Trial by trial: a minibinder against a MarR family transcriptional regulator

The target is a transcriptional regulator of the MarR family from Alphaproteobacteria; the sequence shown may be one domain of it.

Target sequence: MSEPPVDTLQFPAHLIRRLHQISVALFADHMARNDIDLTPVQFAAIEAVAHEPGVDQATIAARIAYDRATLGKVIDRLEAKALIQRDVSTTDRRARVVTLTDSGHSLLRRALPIVEELQADILTGLTPAEQVQMTSLLTKATQVGDRLRRAPHRAPAAPLKDD

Starting binder sequence: MTEKEKKAVEKVKELFEKNGVDFDKFVRENAGAKDADSVNVDQLGDTLHLEGTALSKEALEVLNKELD

Co-folded model of the target and the binder:
């Protein structure tokens, strides 16, 4: 009998969690060095708003894979920082739409190249070719997960609320 | 951090310590900071949400209540 012991620290779930911890730490470090007060979630929200100005909060939540309640608190914080503003939709008075302020656009312009650079830092132990392959494999893995949620147009908020 | 934010983080730290969990270690490992005194409160909220344990969910509720 020559089976090796199971090493749960080599499970993909554990490695993903550890890589996420590294990503959070590097993001915090790079933002602090540049005097930028943003978290990864706040950056994702600002970028999503910039991509589709005037969309409602539910659309933003779906785009960044966050539940609506948690995104609401993120939006509250960004509004308190004067980086976004809320308005009533001109087509549906019950809908709230969000846009970036001038400060929000300016901060995104500063943060975006920093965030792009830190992606390679997260993967520093990999060669350039391995980094490309890692991104491709992660993209494939997450796309399959989105399909399993059976949303007609990828409404990913429901099954990814934990964590 | 503002005084309100410091109080909120202290309440969360107390909850962790009451449950036998080293909060400064948790922050160092998961929230990109050295300890409770240096943590970004928004990042702490994001981190607690992601953890999804019973303790982290309770801590997130405490954090949000103290910041309101």
């Amino acid at each position: 009998m020559s089976e090796p012991p199971v090493d749960t620290l080599q499970f993909p779930a554990h490695l993903i969690r550890r890589l996420h911890q590294i990503s959070v730490a590097l993001f915090a470090d790079h933002m602090a060095r540049n005097d930028i007060d943003l978290t990864p979630v706040q950056f994702a929200a600002i970028e999503a708003v910039a991509h589709e100005p005037g969309v409602d909060q539910a659309t933003i939540a779906a785009r960044i894979a966050y539940d609506r309640a948690t995104l609401g608190k993120v939006i509250d914080r960004l509004e308190a920082k004067a980086l976004i503003q809320r308005d009533v939709s001109t087509t549906d008075r019950r809908a709230r739409v969000v846009t970036l302020t001038d400060s929000g656009h300016s901060l995104l312009r500063r943060a975006l190249p920093i965030v792009e650079e830190l992606q390679a830092d997260i993967l520093t132990g990999l060669t350039p070719a391995e980094q490309v392959q890692m991104t491709s494999l992660l993209t494939k893995a997450t796309q399959v997960g989105d399909r399993l949620r059976r949303a007609p147009h990828r409404a990913p908020a429901a099954p990814l609320k934990d964590d | 951090m503002t005084e309100k934010e410091k109080k909120a983080v202290e309440k969360v730290k107390e909850l962790f310590e009451k449950n036998g969990v080293d909060f400064d270690k948790f922050v160092r490992e998961n929230a990109g900071a050295k300890d409770a005194d240096s943590v970004n409160v928004d990042q702490l909220g994001d981190t607690l949400h992601l953890e999804g344990t019973a303790l982290s969910k309770e801590a997130l509720e405490v954090l949000n209540k103290e910041l309101d």

All structures and binding effects described here are computed estimates, not measurements, and only experiments could confirm them.

Trial 1. The substitutions are L50T/N64F. In the starting binder, L50 lies on helix 3 and rests against the target's H20, while N64 on helix 4 sits against the target's K73. Predicted binding is improved, so the pair is carried forward. T50 now has only a slight contact with H20, whereas F64 keeps the contact with K73. A plausible reason is that the larger aromatic ring of phenylalanine offers the lysine more surface than asparagine does, but the two changes came together and neither can be credited alone.

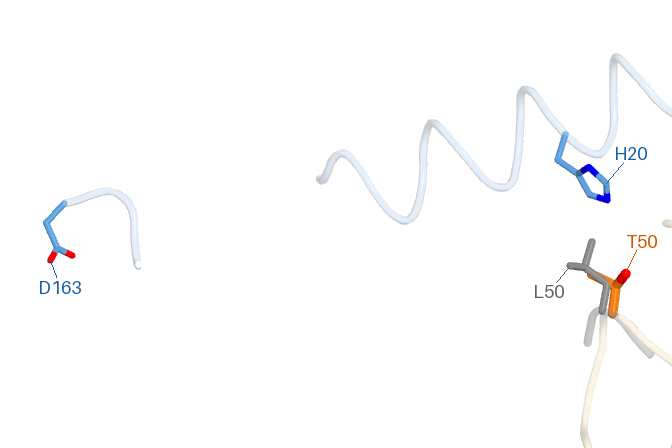
Close-up of L50T near target residues H20 and D163, with the old side chain in gray, the new one in orange and the target in blue. Here and below, any dashes link polar atoms that lie close in one sampled model; the discussion ignores those that don't recur across predictions.

Trial 2. The substitution is D46E, on helix 3 of the binder. D46 hydrogen-bonds to the target's T39 and lies against its V41. The longer acid is superior by the score and joins the parent sequence. E46 keeps both of those contacts, adds packing against T39, and gains a hydrogen bond to the backbone of V41. The neighboring H49 loses its hydrogen bond to the target's T70. The extra length of glutamate probably lets the same negative charge reach more of the target, and because this is a single change, the predicted gain belongs to it.

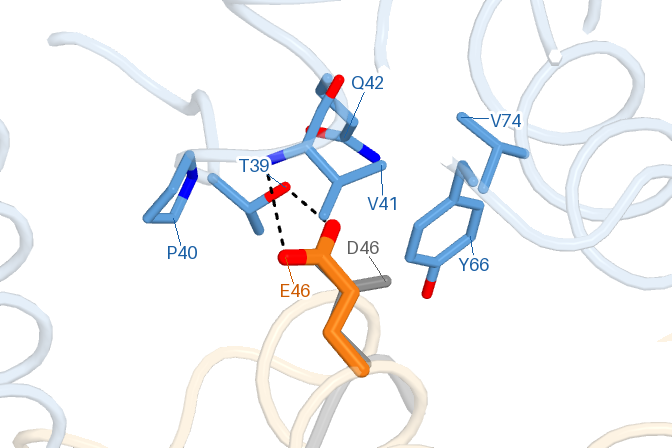
Close-up of D46E, with target residues T39, P40, V41, Q42, Y66 and V74 drawn.

Trial 3. The substitutions are D35S/T50F. D35 sits in a loop of the binder and has no steady contact with the target; T50 on helix 3 only grazes H20. The pair is predicted to be strongly damaging, and the parent sequence stays as it was. F50 does find new neighbors, packing against the target's V41 and Y66, while S35 touches nothing, as D35 did before it. The contacts therefore don't explain the loss, and the two changes can't be separated here.

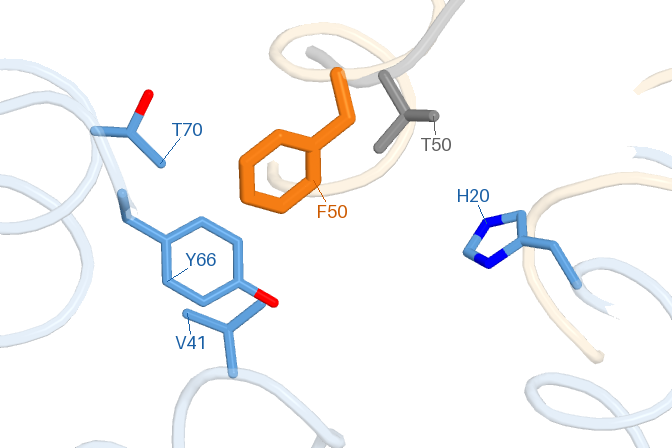
Close-up of T50F, with target residues H20, V41, Y66 and T70 drawn.

Trial 4. Four substitutions arrive together: V9I on helix 1, G45I and T47A on helix 3, and S56A on helix 4. None of the four original residues has a steady contact with the target. The combination is predicted to be advantageous and becomes the new parent sequence. Only I45 gains a contact, packing against the target's R77. Elsewhere, N40 loses its hydrogen bond to D37, and Q43 no longer packs on V24. Isoleucine gives position 45 a side chain where glycine had none, which may help, but the gain belongs to the group as a whole.

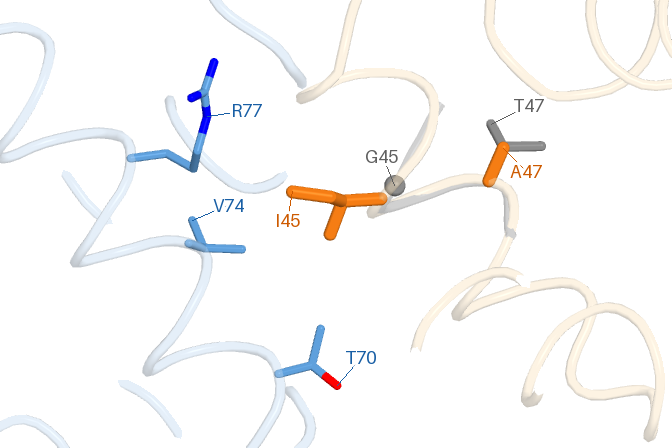
Close-up of G45I and T47A, with target residues T70, V74 and R77 drawn.

Trial 5. The substitution is V41Q, at the start of helix 3, where V41 packs against the target's R77. Predicted binding is sharply reduced, and the change is dropped. Q41 still lies against R77, but two other binder residues let go of that arginine: E5 loses its salt bridge and I45 its packing. H49 gains a hydrogen bond to the target's D67, and T50 now packs on H20, without making up the difference. Swapping a compact hydrophobic residue for a longer polar one probably disturbs how the binder gathers around R77.

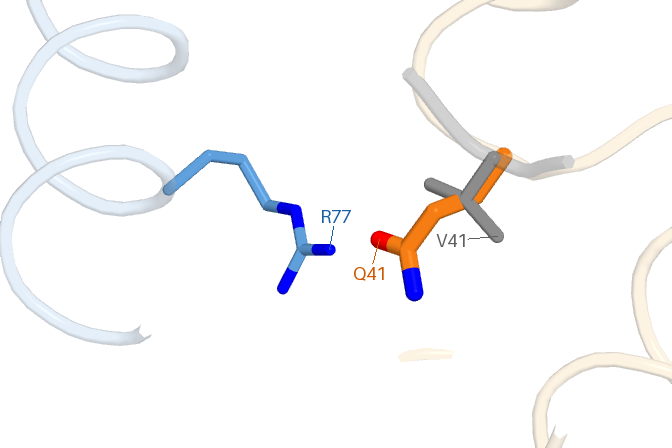
Close-up of V41Q, with target residue R77 drawn.

Trial 6. The substitutions are E5D/E29A/E46M/H49N. In the parent sequence, E5 forms a salt bridge with R77, E29 on helix 2 grazes Q21, E46 holds T39 and the backbone of V41, and H49 hydrogen-bonds to Y66 while packing on Y66, D67 and T70. The set is far inferior by the score and is not kept. D5 preserves the salt bridge, and N49 hydrogen-bonds to both Y66 and T70. M46, however, only packs, against V24, P40 and V41. Methionine can't replace glutamate's hydrogen bonds, a likely part of the loss, though four changes are mixed here.

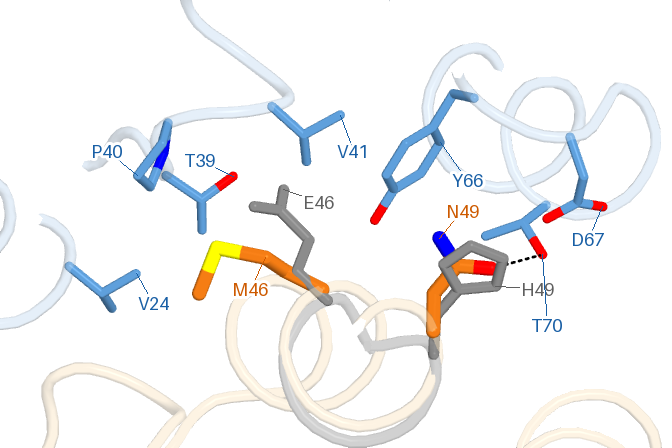
Close-up of E46M and H49N, with target residues V24, T39, P40, V41, Y66, D67 and T70 drawn.

Trial 7. The substitutions are A31E/E46S. A31, in a loop, has a faint contact with the target's V24, and E46 makes its hydrogen bonds to T39 and the backbone of V41. A large predicted loss follows, and the parent sequence is unchanged. S46 retains only loose contact with T39, P40 and V41, while E31 lightly touches V24, A28 and P40. The binder's N30 also loses its hydrogen bond to Q21. Serine is probably too short to do glutamate's work, although A31E may contribute to the loss.

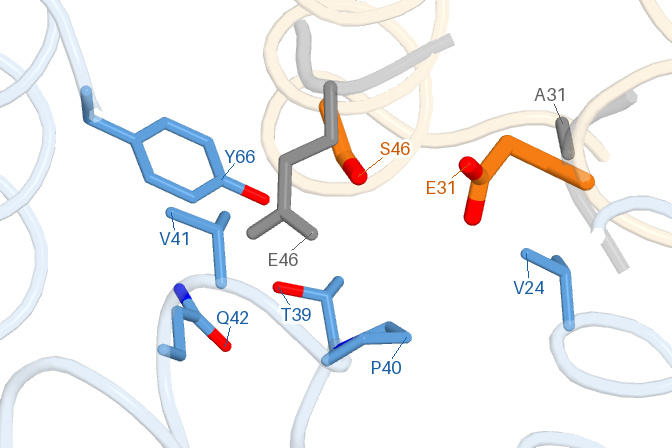
Close-up of E46S and A31E, with target residues V24, T39, P40, V41, Q42 and Y66 drawn.

Trial 8. The substitutions are E46W/H49I, replacing two polar side chains on helix 3 with hydrophobic ones. E46 bonds to T39 and V41; H49 bonds to Y66 and packs on D67 and T70 too. The double change is predicted to be very damaging, so it goes no further. There is no shortage of new contact: W46 packs on H20, T39, P40 and V41, and I49 on V41, Y66 and T70. What disappears is the hydrogen bonding at both positions, which suggests that surface alone is a poor substitute for polarity here.

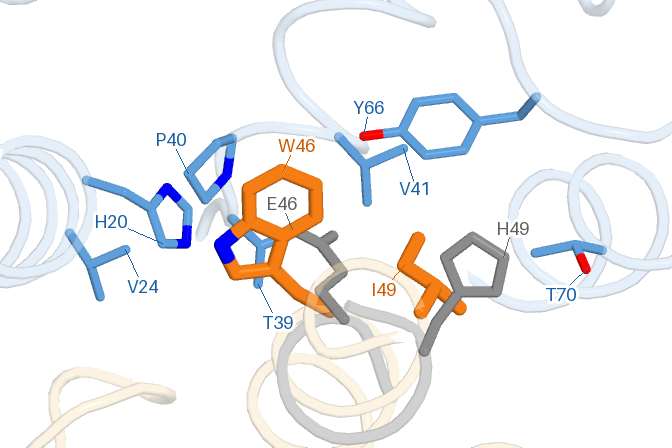
Close-up of E46W and H49I, with target residues H20, V24, T39, P40, V41, Y66 and T70 drawn.

Trial 9. The substitutions are H49A/D68W. H49 has the Y66, D67 and T70 contacts already described, and D68, the binder's last residue, just reaches K73. Predicted binding falls heavily, and the parent sequence is retained. W68 gains a good deal, packing on K73, D76 and R77 and hydrogen-bonding to D76. A49 keeps only T70, and I45 loses R77. Alanine is small and can't form the side-chain hydrogen bond to Y66, which may outweigh what the tryptophan adds.

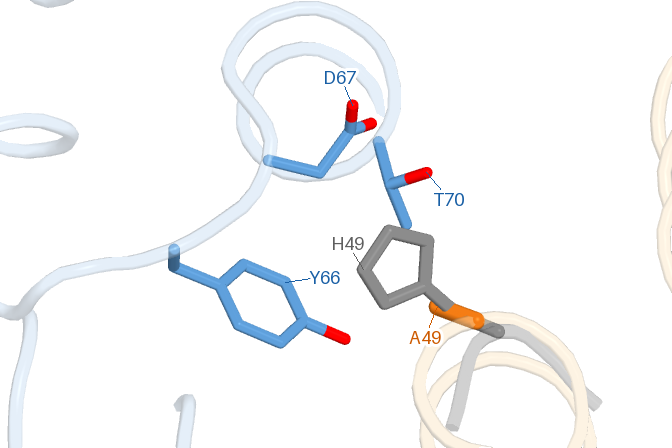
Close-up of H49A, with target residues Y66, D67 and T70 drawn.

Trial 10. Four helix 3 substitutions are made at once: E46N/H49F/T50I/E51Y. E46 and H49 carry the contacts above, while T50 and E51 only skim H20 and R17. The result is far inferior by the score, and none of the four is adopted. The model gives no trustworthy placement of this variant, so its new contacts can't be read. So much change in one short stretch may unsettle the predicted binding mode, but no single substitution can be blamed.

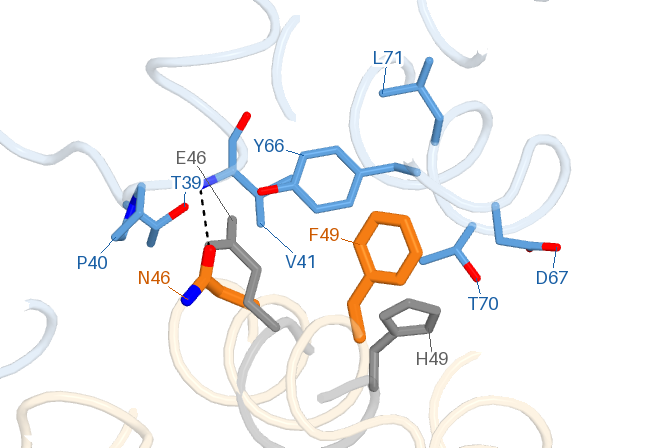
Close-up of E46N and H49F, with target residues T39, P40, V41, Y66, D67, T70 and L71 drawn.

Trial 11. The substitutions are E29S/E46N. E29 is at the edge, lightly touching Q21, and E46 is the residue bonded to T39 and V41. Again the predicted loss is large, and the parent sequence holds. S29 behaves much like E29. N46 still packs on T39 and V41 and still hydrogen-bonds to the backbone of V41, but its bond to T39 is gone, as is H49's packing on D67. Asparagine is shorter than glutamate and carries no charge, a reasonable though unproven explanation.

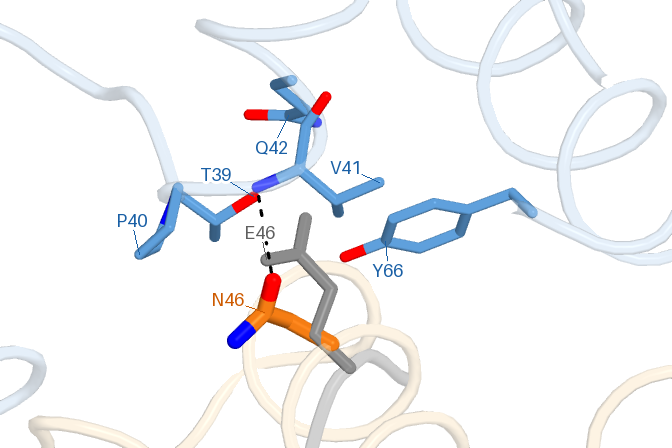
Close-up of E46N, with target residues T39, P40, V41, Q42 and Y66 drawn.

Trial 12. The substitution is E5W, on helix 1, where E5 forms its salt bridge with R77. Predicted binding is much reduced, and glutamate stays. W5 does pack against R77, and E51 picks up a salt bridge with R17, but I45 loses its hold on R77. With only one residue changed, the loss can be assigned to it: a neutral aromatic ring probably doesn't repay the arginine for a missing negative charge.

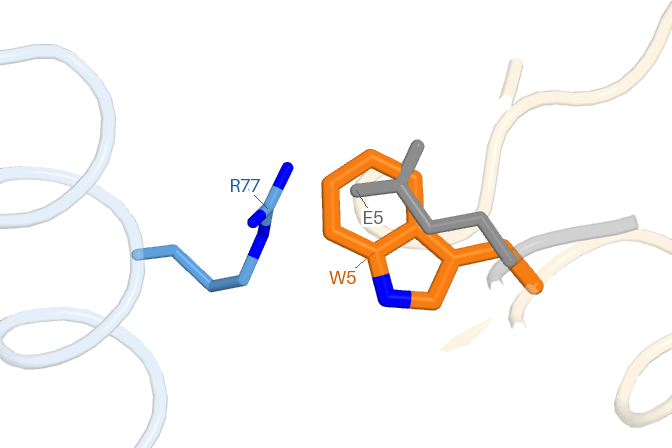
Close-up of E5W, with target residue R77 drawn.

Trial 13. The substitutions are E5D/I45L. Both original residues meet the target at R77, E5 through a salt bridge and I45 through packing. The pair is predicted to be damaging, though less severely than many others, and isn't carried forward. D5 keeps the salt bridge. L45 leaves R77 for faint contacts with Y66, T70, K73 and V74, and H49 no longer packs on D67. The different shape of leucine may cost the contact with R77, but the shorter acid at position 5 could also matter.

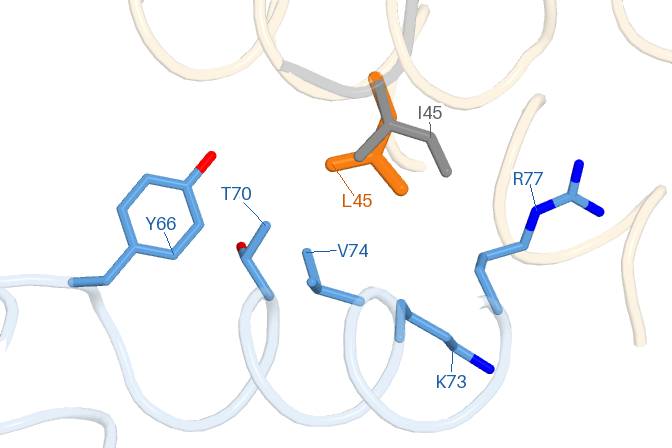
Close-up of I45L, with target residues Y66, T70, K73, V74 and R77 drawn.

Trial 14. The substitutions are E46D/F64E. E46 bonds to T39 and V41, and F64 on helix 4 packs against K73. The pair scores far below the parent sequence, which remains in place. On paper little is missing: D46 keeps every listed contact of E46, and E64 forms a salt bridge with K73. The visible cost is at H49, which stops packing on Y66 and D67. The contacts don't fully explain so large a loss.

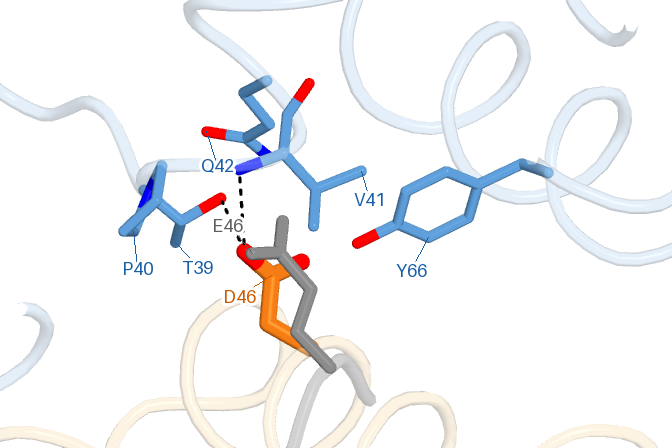
Close-up of E46D, with target residues T39, P40, V41, Q42 and Y66 drawn.

Trial 15. The substitutions are A31Q/E46F/H49S/T50Q. A31 and T50 have only light contacts, with V24 and H20, while E46 and H49 are well engaged. The group is predicted to be strongly damaging and is set aside. The whole binder shifts on the target. F46 packs on V24, T39, P40 and V41 without hydrogen bonds, S49 is left with loose contacts, and Q50 gains hydrogen bonds to H20 and Y66. Losing the charge at position 46 is a likely contributor, but the shift blurs any finer reading.

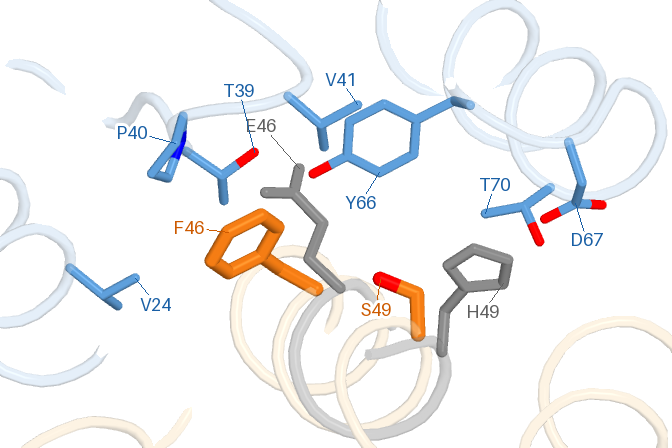
Close-up of E46F and H49S, with target residues V24, T39, P40, V41, Y66, D67 and T70 drawn.

Trial 16. The substitution is D35N, in the loop position that has no steady target contact. Predicted binding is reduced, plainly but not drastically, and aspartate is kept. N35 touches the target no more than D35 did. Elsewhere, T50 gains packing on H20 and I45 loses R77. The change removes a negative charge while barely altering size, so charge may matter here, but the contacts don't show how.

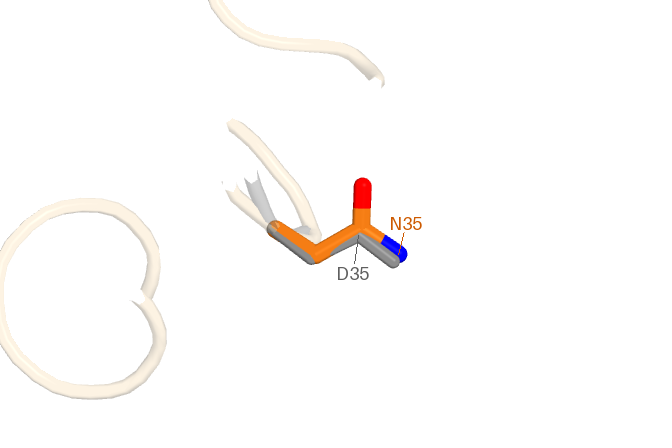
Close-up of D35N, with no target residue near enough to be drawn.

Trial 17. The substitutions are N30H/I45W/E46L/F64Q. Their starting contacts are a hydrogen bond to Q21 for N30, packing on R77 for I45, the T39 and V41 bonds for E46, and packing on K73 for F64. The combination is far worse by the score, and the parent sequence survives intact. No dependable pose emerges, so the new side chains can't be assigned contacts. Four engaged positions change together, leaving the cause unresolved.

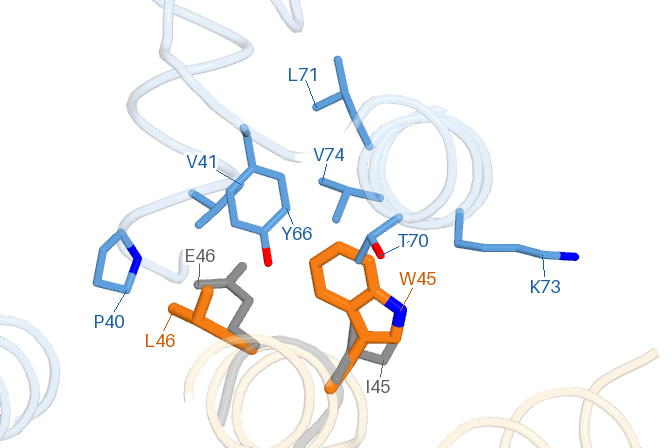
Close-up of E46L and I45W, with the variant laid onto the earlier design's pose and target residues P40, V41, Y66, T70, L71, K73 and V74 drawn.

Trial 18. The substitution is Q43E, on helix 3, where Q43 lightly touches the target's A28 and T39. The predicted loss is large, and glutamine stays. E43 actually packs more firmly on T39, while I45 loses its contact with R77. The change adds a negative charge at nearly constant size, so the charge itself is the likely problem, although no contact shows what it offends.

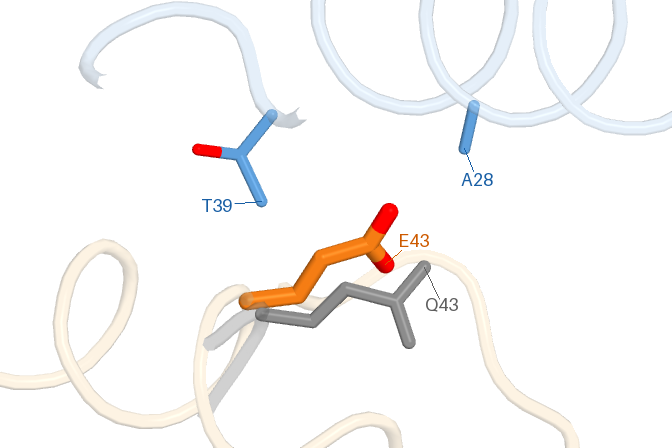
Close-up of Q43E, with target residues A28 and T39 drawn.

The best design overall is the one formed in trial 4, and it is predicted to be far superior to the starting sequence. It carries V9I/G45I/D46E/T47A/L50T/S56A/N64F.

Final binder sequence: MTEKEKKAIEKVKELFEKNGVDFDKFVRENAGAKDADSVNVDQLIEALHTEGTALAKEALEVLFKELD

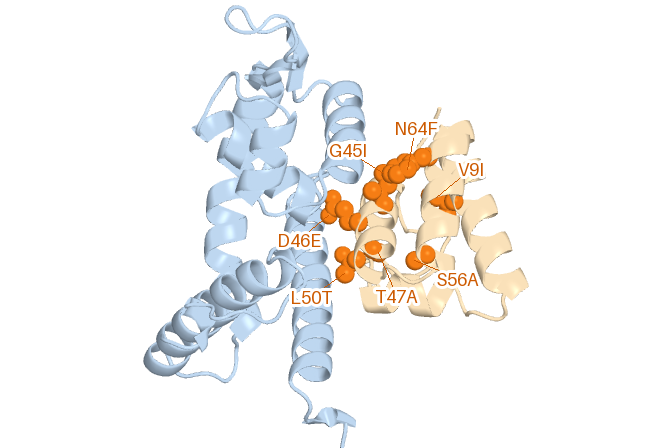
The whole final complex, with the target in pale blue, the binder in pale orange and the side chains that differ from the start shown as orange spheres.

What this target wants, according to the predictions, is a binder whose third helix combines well-placed acids with compact neighbors. Position 46 is the clearest case. Glutamate beats aspartate there in a direct comparison, and every later replacement, whether shorter, neutral or hydrophobic, appears in a losing variant, though always with other changes. The side chain should be a long acid that can bond to T39 and the backbone of V41.

The target's R77 favors negative charge and snug packing. Glutamate at position 5 is clearly preferred to tryptophan; aspartate keeps the salt bridge but appears only in losing combinations. D42, never varied, forms salt bridges with R77 and K81 despite sitting close to the target's like-charged D37. Valine at 41 is favored over glutamine, and isoleucine at 45 looks suitable, though it was never tested alone.

Histidine at 49 both bonds and packs near Y66, and all five of its replacements sit in losing groups. Threonine at 50 and phenylalanine at 64 are reasonable choices with the same caveat. N30, bonded to Q21, is best left alone until it is tested by itself.

The predictions advise against trading hydrogen bonds for hydrophobic bulk on helix 3, and against assuming that more negative charge is always better, as position 43 shows. They also caution against treating a residue without target contacts as free to change: D35 touches nothing, yet replacing it alone carries a predicted cost.